Mutations in a nanobody against a truncated hemoglobin

The target is the group 1 truncated hemoglobin of Blepharisma stoltei: MATNFERVGGHNAVVALIDGLYSKILANPITAAAFAGKDVNHVKAMQVEYWSEWLGSGTPYTGRSMADGHRGLNLSKEQFDLVAGFLLATLRELNLDEAYVNAVMAHAGGLESEIINL

The starting nanobody, numbered sequentially along its chain, is: QVQLQESGGGLVQAGGSLRLSCTVSGRTSRNYVLGWFRQAAGKGREFVAAMIVGYGFKYHTDSVKGRFTISKDSAKNTMYLQMNSLKPEDTAVYYCAHLKEFTDNITLSDVLNWGQGTQVTVSS

Here is the predicted structure of the unmutated complex.
Amino acid sequence: MATNFERVGGHNAVVALIDGLYSKILANPITAAAFAGKDVNHVKAMQVEYWSEWLGSGTPYTGRSMADGHRGLNLSKEQFDLVAGFLLATLRELNLDEAYVNAVMAHAGGLESEIINL
Amino acid sequence: QVQLQESGGGLVQAGGSLRLSCTVSGRTSRNYVLGWFRQAAGKGREFVAAMIVGYGFKYHTDSVKGRFTISKDSAKNTMYLQMNSLKPEDTAVYYCAHLKEFTDNITLSDVLNWGQGTQVTVSS
């Protein structure tokens, strides 16, 4: 059976998702502020690994836990919710089946407690 | 296309509270965006708040943050705007809207369709 990773278009599709997402994040002053002083290219690479593993790529995510990676960022609920909106917009630009859009959005929503409540 | 109908408007004194309702019917995707706009007399419609339905992702314009809360009842097809600490400058016709995007920079070009509006009047 093909993995979800393969079905969404593999590595290239995840890269396109993360590139599109971070383009929107960095263009918006509210969300861009969360990444001031950060190595955004490194962050994007870690996001590609994370979402690829979650989709079933078979390649392990090698970065820090979501909580550890976000410790000390002081992300606001407002910033988190805007990023979720950019994620939805990017997913729709990729024309994925609604089932995958729903799964990604639900998983992202479930990460809130690991990201904001530190 | 969704159909939208607002209710719950009325007259309230400054400092008071009011909850607007927007009944949603018709066919929607799972991940649709709803919002509230308002129009004061003699002015254009301005964005108030939006949400992505089903996940609790919300954005409120700066002038209402901390006072207004957008929400949706999962058991009913009803979106709400809870308005606390009301000010005379909140006086307007309030419209619910189906939106194509969820951002902090929502404009009229993002609106797919509107409700009919409900009047909120805040007396000093």

All structures and changes in binding described here come from computer predictions, not from laboratory measurements.

Q: Is F102Y+D104E, in the binder's CDR3, predicted to improve complementarity with the target?

A: No, predicted binding is far worse, and the starting design remains the parent. In it, binder Phe102 rests against target Asp81, Leu82 and Gly85, while binder Asp104 hydrogen-bonds to target Asn28 and touches Ile30 and Leu82. The variant cannot be placed reliably on the target, so its contacts are unknown, and neither mutation can be blamed alone.

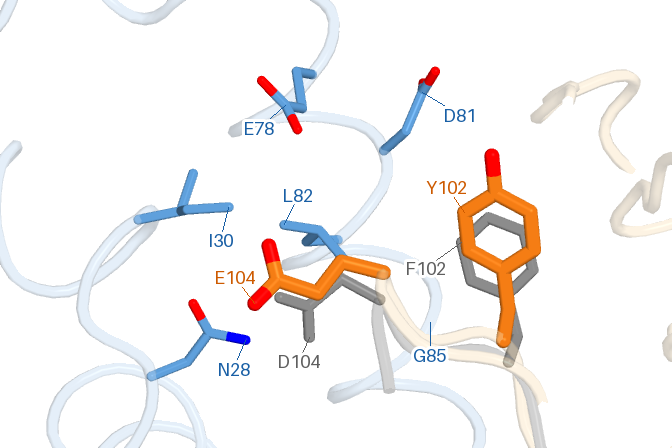
F102Y+D104E near target Asn28, Ile30, Asp81, Leu82 and Gly85, with old side chains gray, new ones orange and target residues blue. Here and below, any dashes link polar atoms that lie close in one sampled model; the text goes by what most predictions agree on, which may be fewer bonds.

Q: How does D104P alone affect the modelled bound state?

A: It is strongly destabilised, with no dependable binding geometry, and the parent stays. Proline cannot make the side-chain hydrogen bond from binder Asp104 to target Asn28, and it restricts the backbone. Either effect may matter in this parent.

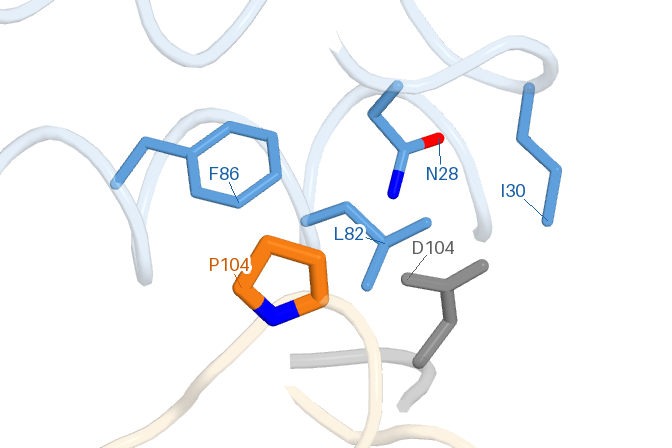
D104P laid onto the parent's pose, beside target Asn28, Ile30, Leu82 and Phe86.

Q: Could K58T+T103H give the binder a tighter predicted hold?

A: Yes, the computed hold is tighter, and this variant becomes the parent. In CDR2, binder Thr58 keeps the hydrogen bond that Lys58 makes to target Asp81, as a backbone interaction can. In CDR3, His103 only grazes target Leu82 and Phe86, like the threonine before it. Binder Arg30 loses its contact with target Asn102. These contacts do not explain the gain or show which mutation supplies it.

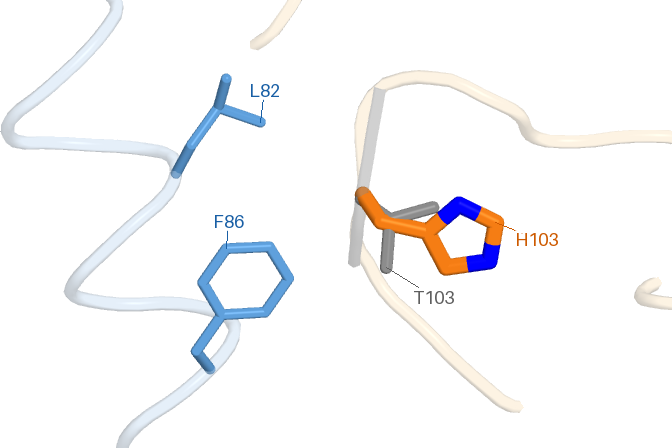
T103H beside target Leu82 and Phe86.

Q: What does D104P do to predicted affinity in this new parent?

A: It reduces it greatly, and the mutation is dropped. Binder Asp104 still engages target Asn28, Ile30 and Leu82 in the parent, whereas the variant has no convincing placement. Thr58 and His103 are evidently not enough to accommodate the proline.

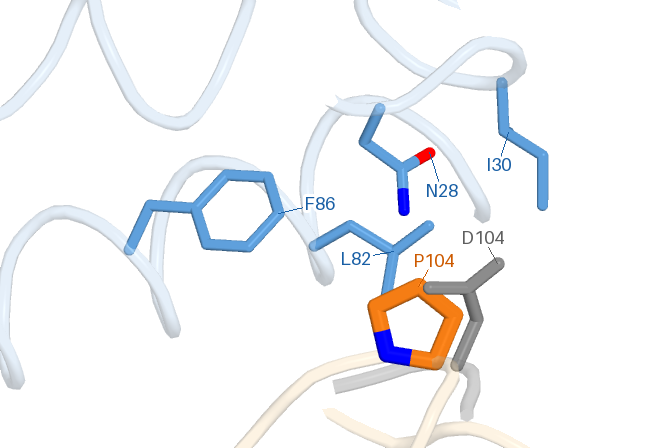
D104P among target Asn28, Ile30, Leu82 and Phe86.

Q: Is E101D+D104P expected to impair binding?

A: Yes, predicted binding is severely impaired, and the parent stands. Binder Glu101, in CDR3, has no lasting target contact to lose, while Asp104 again gives up its bond to target Asn28. No reliable complex emerges, so shortening residue 101 does not rescue the proline.

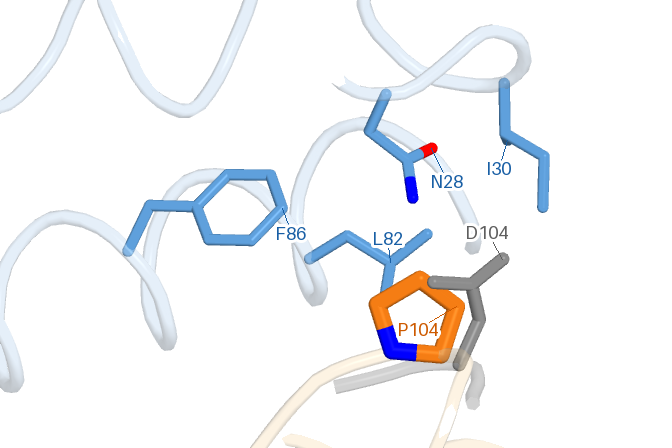
D104P with target Asn28, Ile30, Leu82 and Phe86 around it.

Q: Does F102L+D104P improve the modelled fit at the interface?

A: No, computed binding worsens sharply, and the parent is kept. The mutations replace both the binder ring lying against target Leu82 and Gly85 and the aspartate bonded to target Asn28. The variant's position is uncertain, and since D104P alone already fails in this parent, the result says little about leucine.

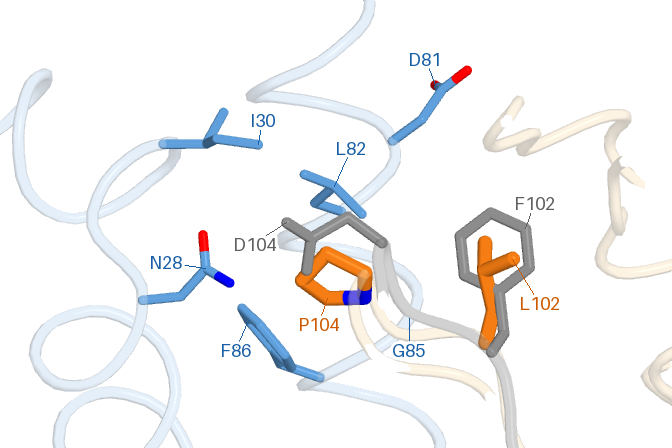
F102L+D104P near target Asn28, Ile30, Leu82, Gly85 and Phe86.

Q: What is the impact of E101D alone on the predicted bound state?

A: It is essentially unaltered, so the parent keeps Glu101. Neither glutamate nor aspartate makes a persistent target contact here, which probably explains why a shorter side chain with the same charge matters so little.

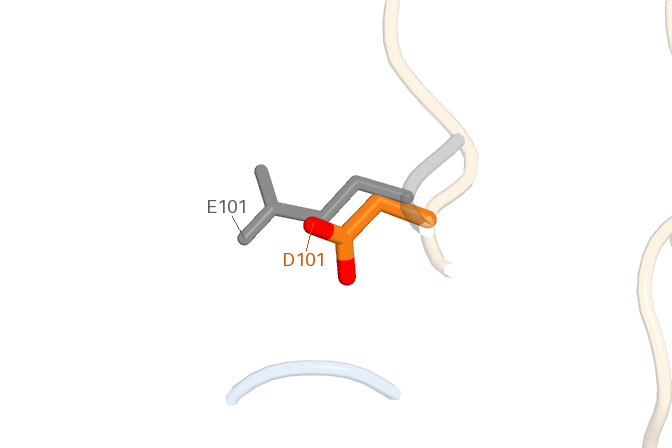
E101D, with no target residue close enough to be drawn.

Q: Might Y32D+F102L tighten the binder's computed grip on the target?

A: Yes, the predicted grip is tighter, and both mutations pass into the parent. Binder Tyr32, in CDR1, only brushes target Arg92, and Asp32 has no regular partner, so there is no sign of a new salt bridge. Binder Leu102 keeps the contact of Phe102 with target Gly85 but loses that with Leu82. Meanwhile, binder Asn31 gains a hydrogen bond to target Glu98. A small adjustment of CDR1 may contribute, though this comparison cannot divide the credit between the mutations.

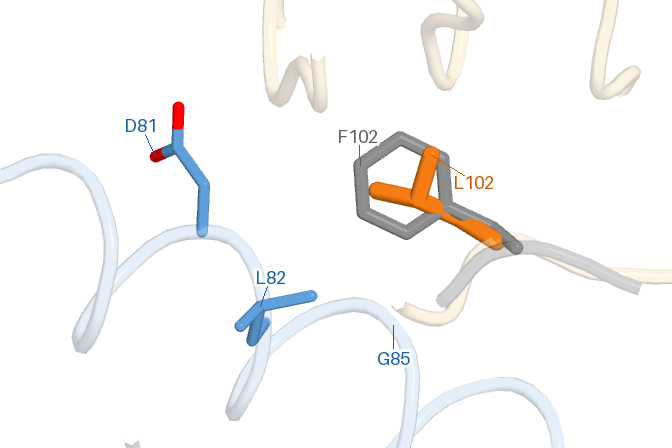
F102L beside target Asp81, Leu82 and Gly85.

Q: What happens to predicted affinity with N31Q+D104L?

A: It falls steeply, and the parent is unchanged. Binder Asn31 lies against target Leu88, hydrogen-bonds to Glu98 and Asn102, and makes a backbone hydrogen bond with Arg92. Glutamine's extra length could upset that network, while leucine at 104 cannot replace the bond to target Asn28. Without a trustworthy structure of the variant, both remain possibilities.

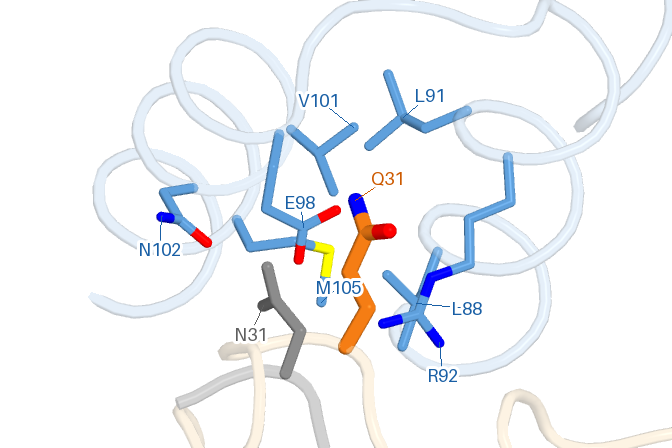
N31Q laid onto the parent's pose, near target Leu88, Arg92, Glu98 and Asn102.

Q: Does Y59N+D104Y weaken modelled binding?

A: Yes, by a large margin, and the variant is set aside. Binder Tyr59, in CDR2, covers target Glu78 and Leu82. Asparagine offers less packing surface, and a tyrosine at 104 may crowd the site by target Asn28 and Ile30. The variant settles into no clear arrangement that could distinguish these explanations.

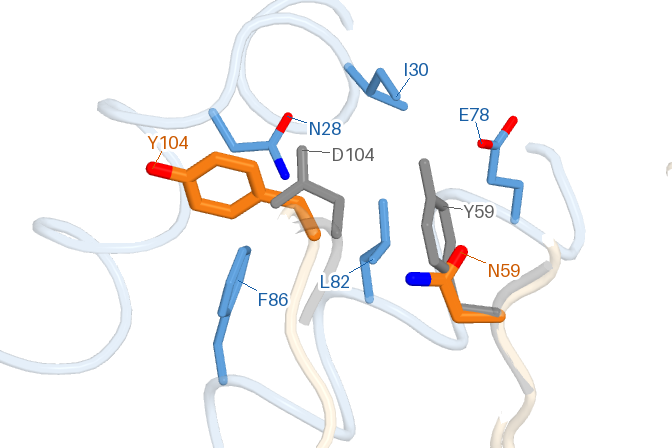
Y59N+D104Y near target Asn28, Ile30, Glu78, Leu82 and Phe86.

Q: Is Y59L+D104E predicted to make the two surfaces more complementary?

A: No, predicted binding is much poorer, and the parent stays. Binder Leu59 loses the tyrosine's contact with target Glu78 and scarcely reaches Leu82. Binder Glu104 touches target Asn28 but lacks the aspartate's hydrogen bond and its packing against Ile30 and Leu82. Both positions thus give up hydrophobic contact, a plausible cause of the loss even though the charge at 104 is conserved.

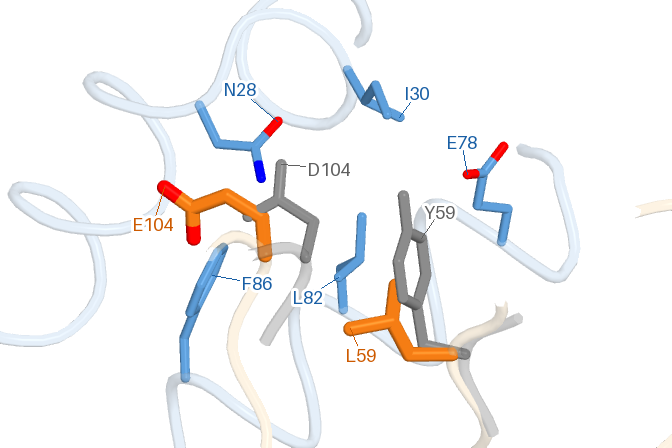
Y59L+D104E beside target Asn28, Ile30, Glu78, Leu82 and Phe86.

Q: How would you describe the effect of N31I on the computed bound state?

A: It is about as stable as before, and the parent retains Asn31. Binder Ile31 loses the hydrogen bonds to target Glu98 and Asn102, but keeps the backbone bond with Arg92 and nestles against Leu88, Arg92, Glu98, Val101 and Asn102. Binder Tyr55 gains a hydrogen bond to target Asn102, and binder Lys100 a backbone one to target Arg92. The new interactions appear to offset those lost.

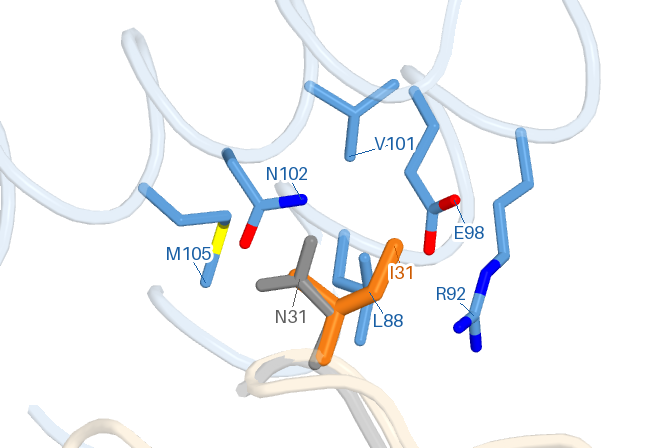
N31I among target Leu88, Arg92, Glu98, Val101 and Asn102.

Q: Could Y55G give a firmer hold in the model?

A: No, the predicted hold is far looser, and Tyr55 stays. This CDR2 ring lies across target Met105 and Ala106, nonpolar side chains well suited to an aromatic face. Glycine removes that packing and makes the loop more flexible, and either change could explain why no well-defined complex results.

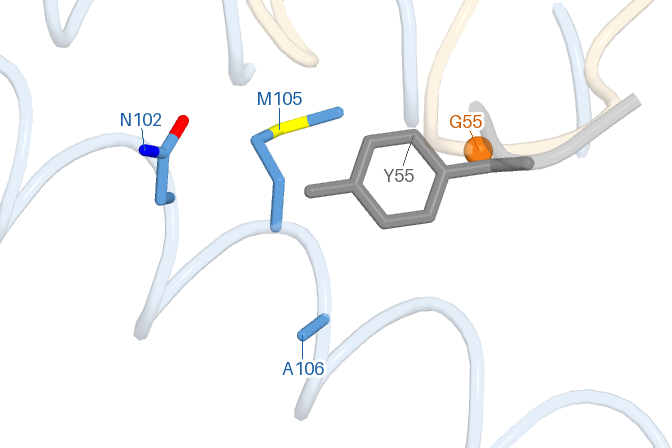
Y55G laid onto the parent's pose, near target Asn102, Met105 and Ala106.

Q: What does D104P do to expected affinity now that the parent carries Y32D+F102L?

A: It raises it, and the variant becomes the parent. Binder Pro104 gives up the hydrogen bond to target Asn28 but fits against Asn28, Ile30, Leu82 and, newly, Phe86. Its nonpolar ring seems to suit this largely hydrophobic patch. The earlier F102L+D104P variant differs from this one only in having Tyr32, so Y32D is what lets the proline succeed in this setting. The contacts do not reveal how.

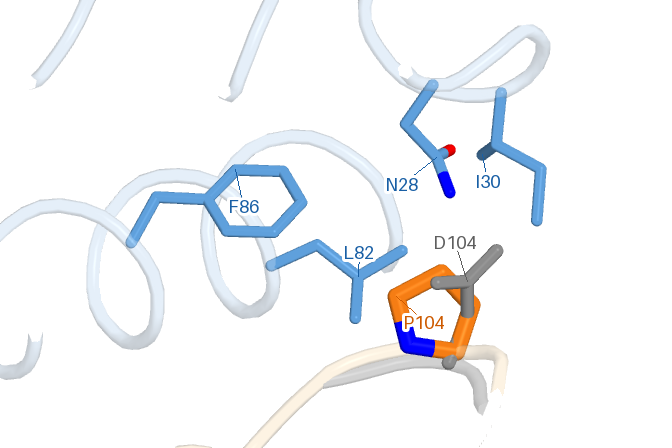
D104P next to target Asn28, Ile30, Leu82 and Phe86.

Q: Is S29T+L102E predicted to impair binding?

A: Yes, computed binding suffers badly, and neither mutation is kept. In the parent, binder Ser29 in CDR1 hydrogen-bonds to target Glu98, and binder Leu102 sits over target Gly85. Burying a charge against that bare stretch of helix could be costly, but the variant has no credible placement, and threonine may share the blame.

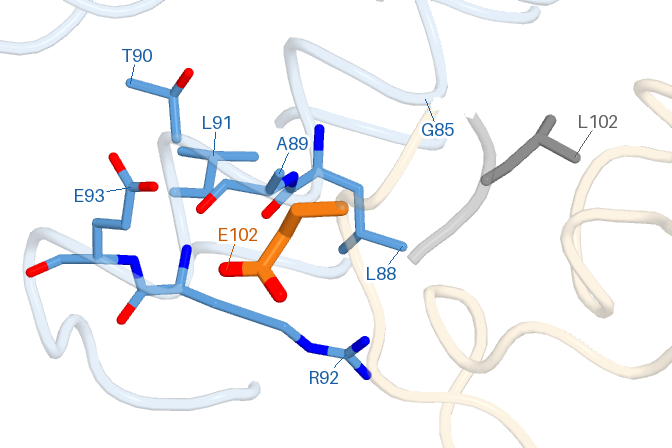
L102E laid onto the parent's pose, near target Gly85, Leu88, Ala89, Arg92 and Glu93.

The best design carries Y32D+K58T+F102L+T103H+D104P. It is predicted to bind far better than the starting nanobody, with moderate confidence in its modelled interface.

Its sequence is: QVQLQESGGGLVQAGGSLRLSCTVSGRTSRNDVLGWFRQAAGKGREFVAAMIVGYGFTYHTDSVKGRFTISKDSAKNTMYLQMNSLKPEDTAVYYCAHLKELHPNITLSDVLNWGQGTQVTVSS

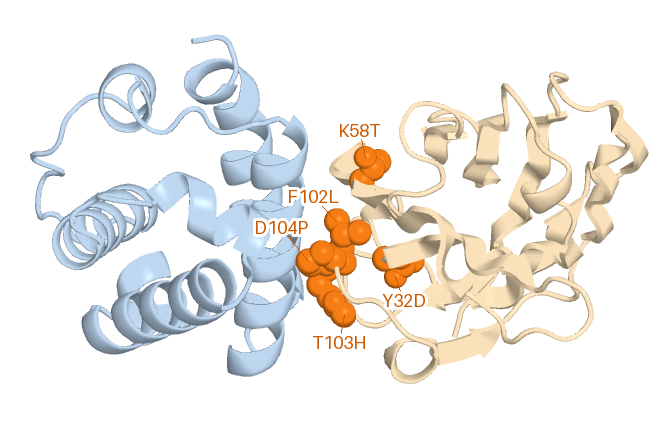
The whole final complex, with the target pale blue, the binder pale orange and the side chains that differ from the start as orange spheres.

The predictions favor a binder that covers this target's exposed helical surfaces with aromatic and nonpolar side chains. In CDR2, Tyr55 lies on target Met105 and Ala106, Phe57 on Phe80, Asp81, Ala84, Met105 and Gly109, Tyr59 on Ile30, Glu78 and Leu82, and Ile52 on Leu88. Of these binder residues, only Tyr55 is tested alone. In CDR3, Leu102 covers target Gly85, His103 meets Phe86, and the compact Pro104 fills the patch around Ile30 and Leu82, a benefit seen only with binder Asp32 present.

Polar contacts complete the modelled interface: binder Ser29 bonds to target Glu98, the backbone at binder Thr58 to target Asp81, and framework Lys65 forms a salt bridge with target Glu78. Binder position 31 accepts either hydrogen-bonding asparagine or nonpolar isoleucine, and position 101 tolerates either acidic residue where tested alone. The predictions argue against stripping the ring from position 55 or pairing Pro104 with Tyr32. Less certainly, because the evidence comes from paired mutations, they also disfavor smaller side chains at 59, tyrosine or glutamate at 102, and long or bulky ones at 104.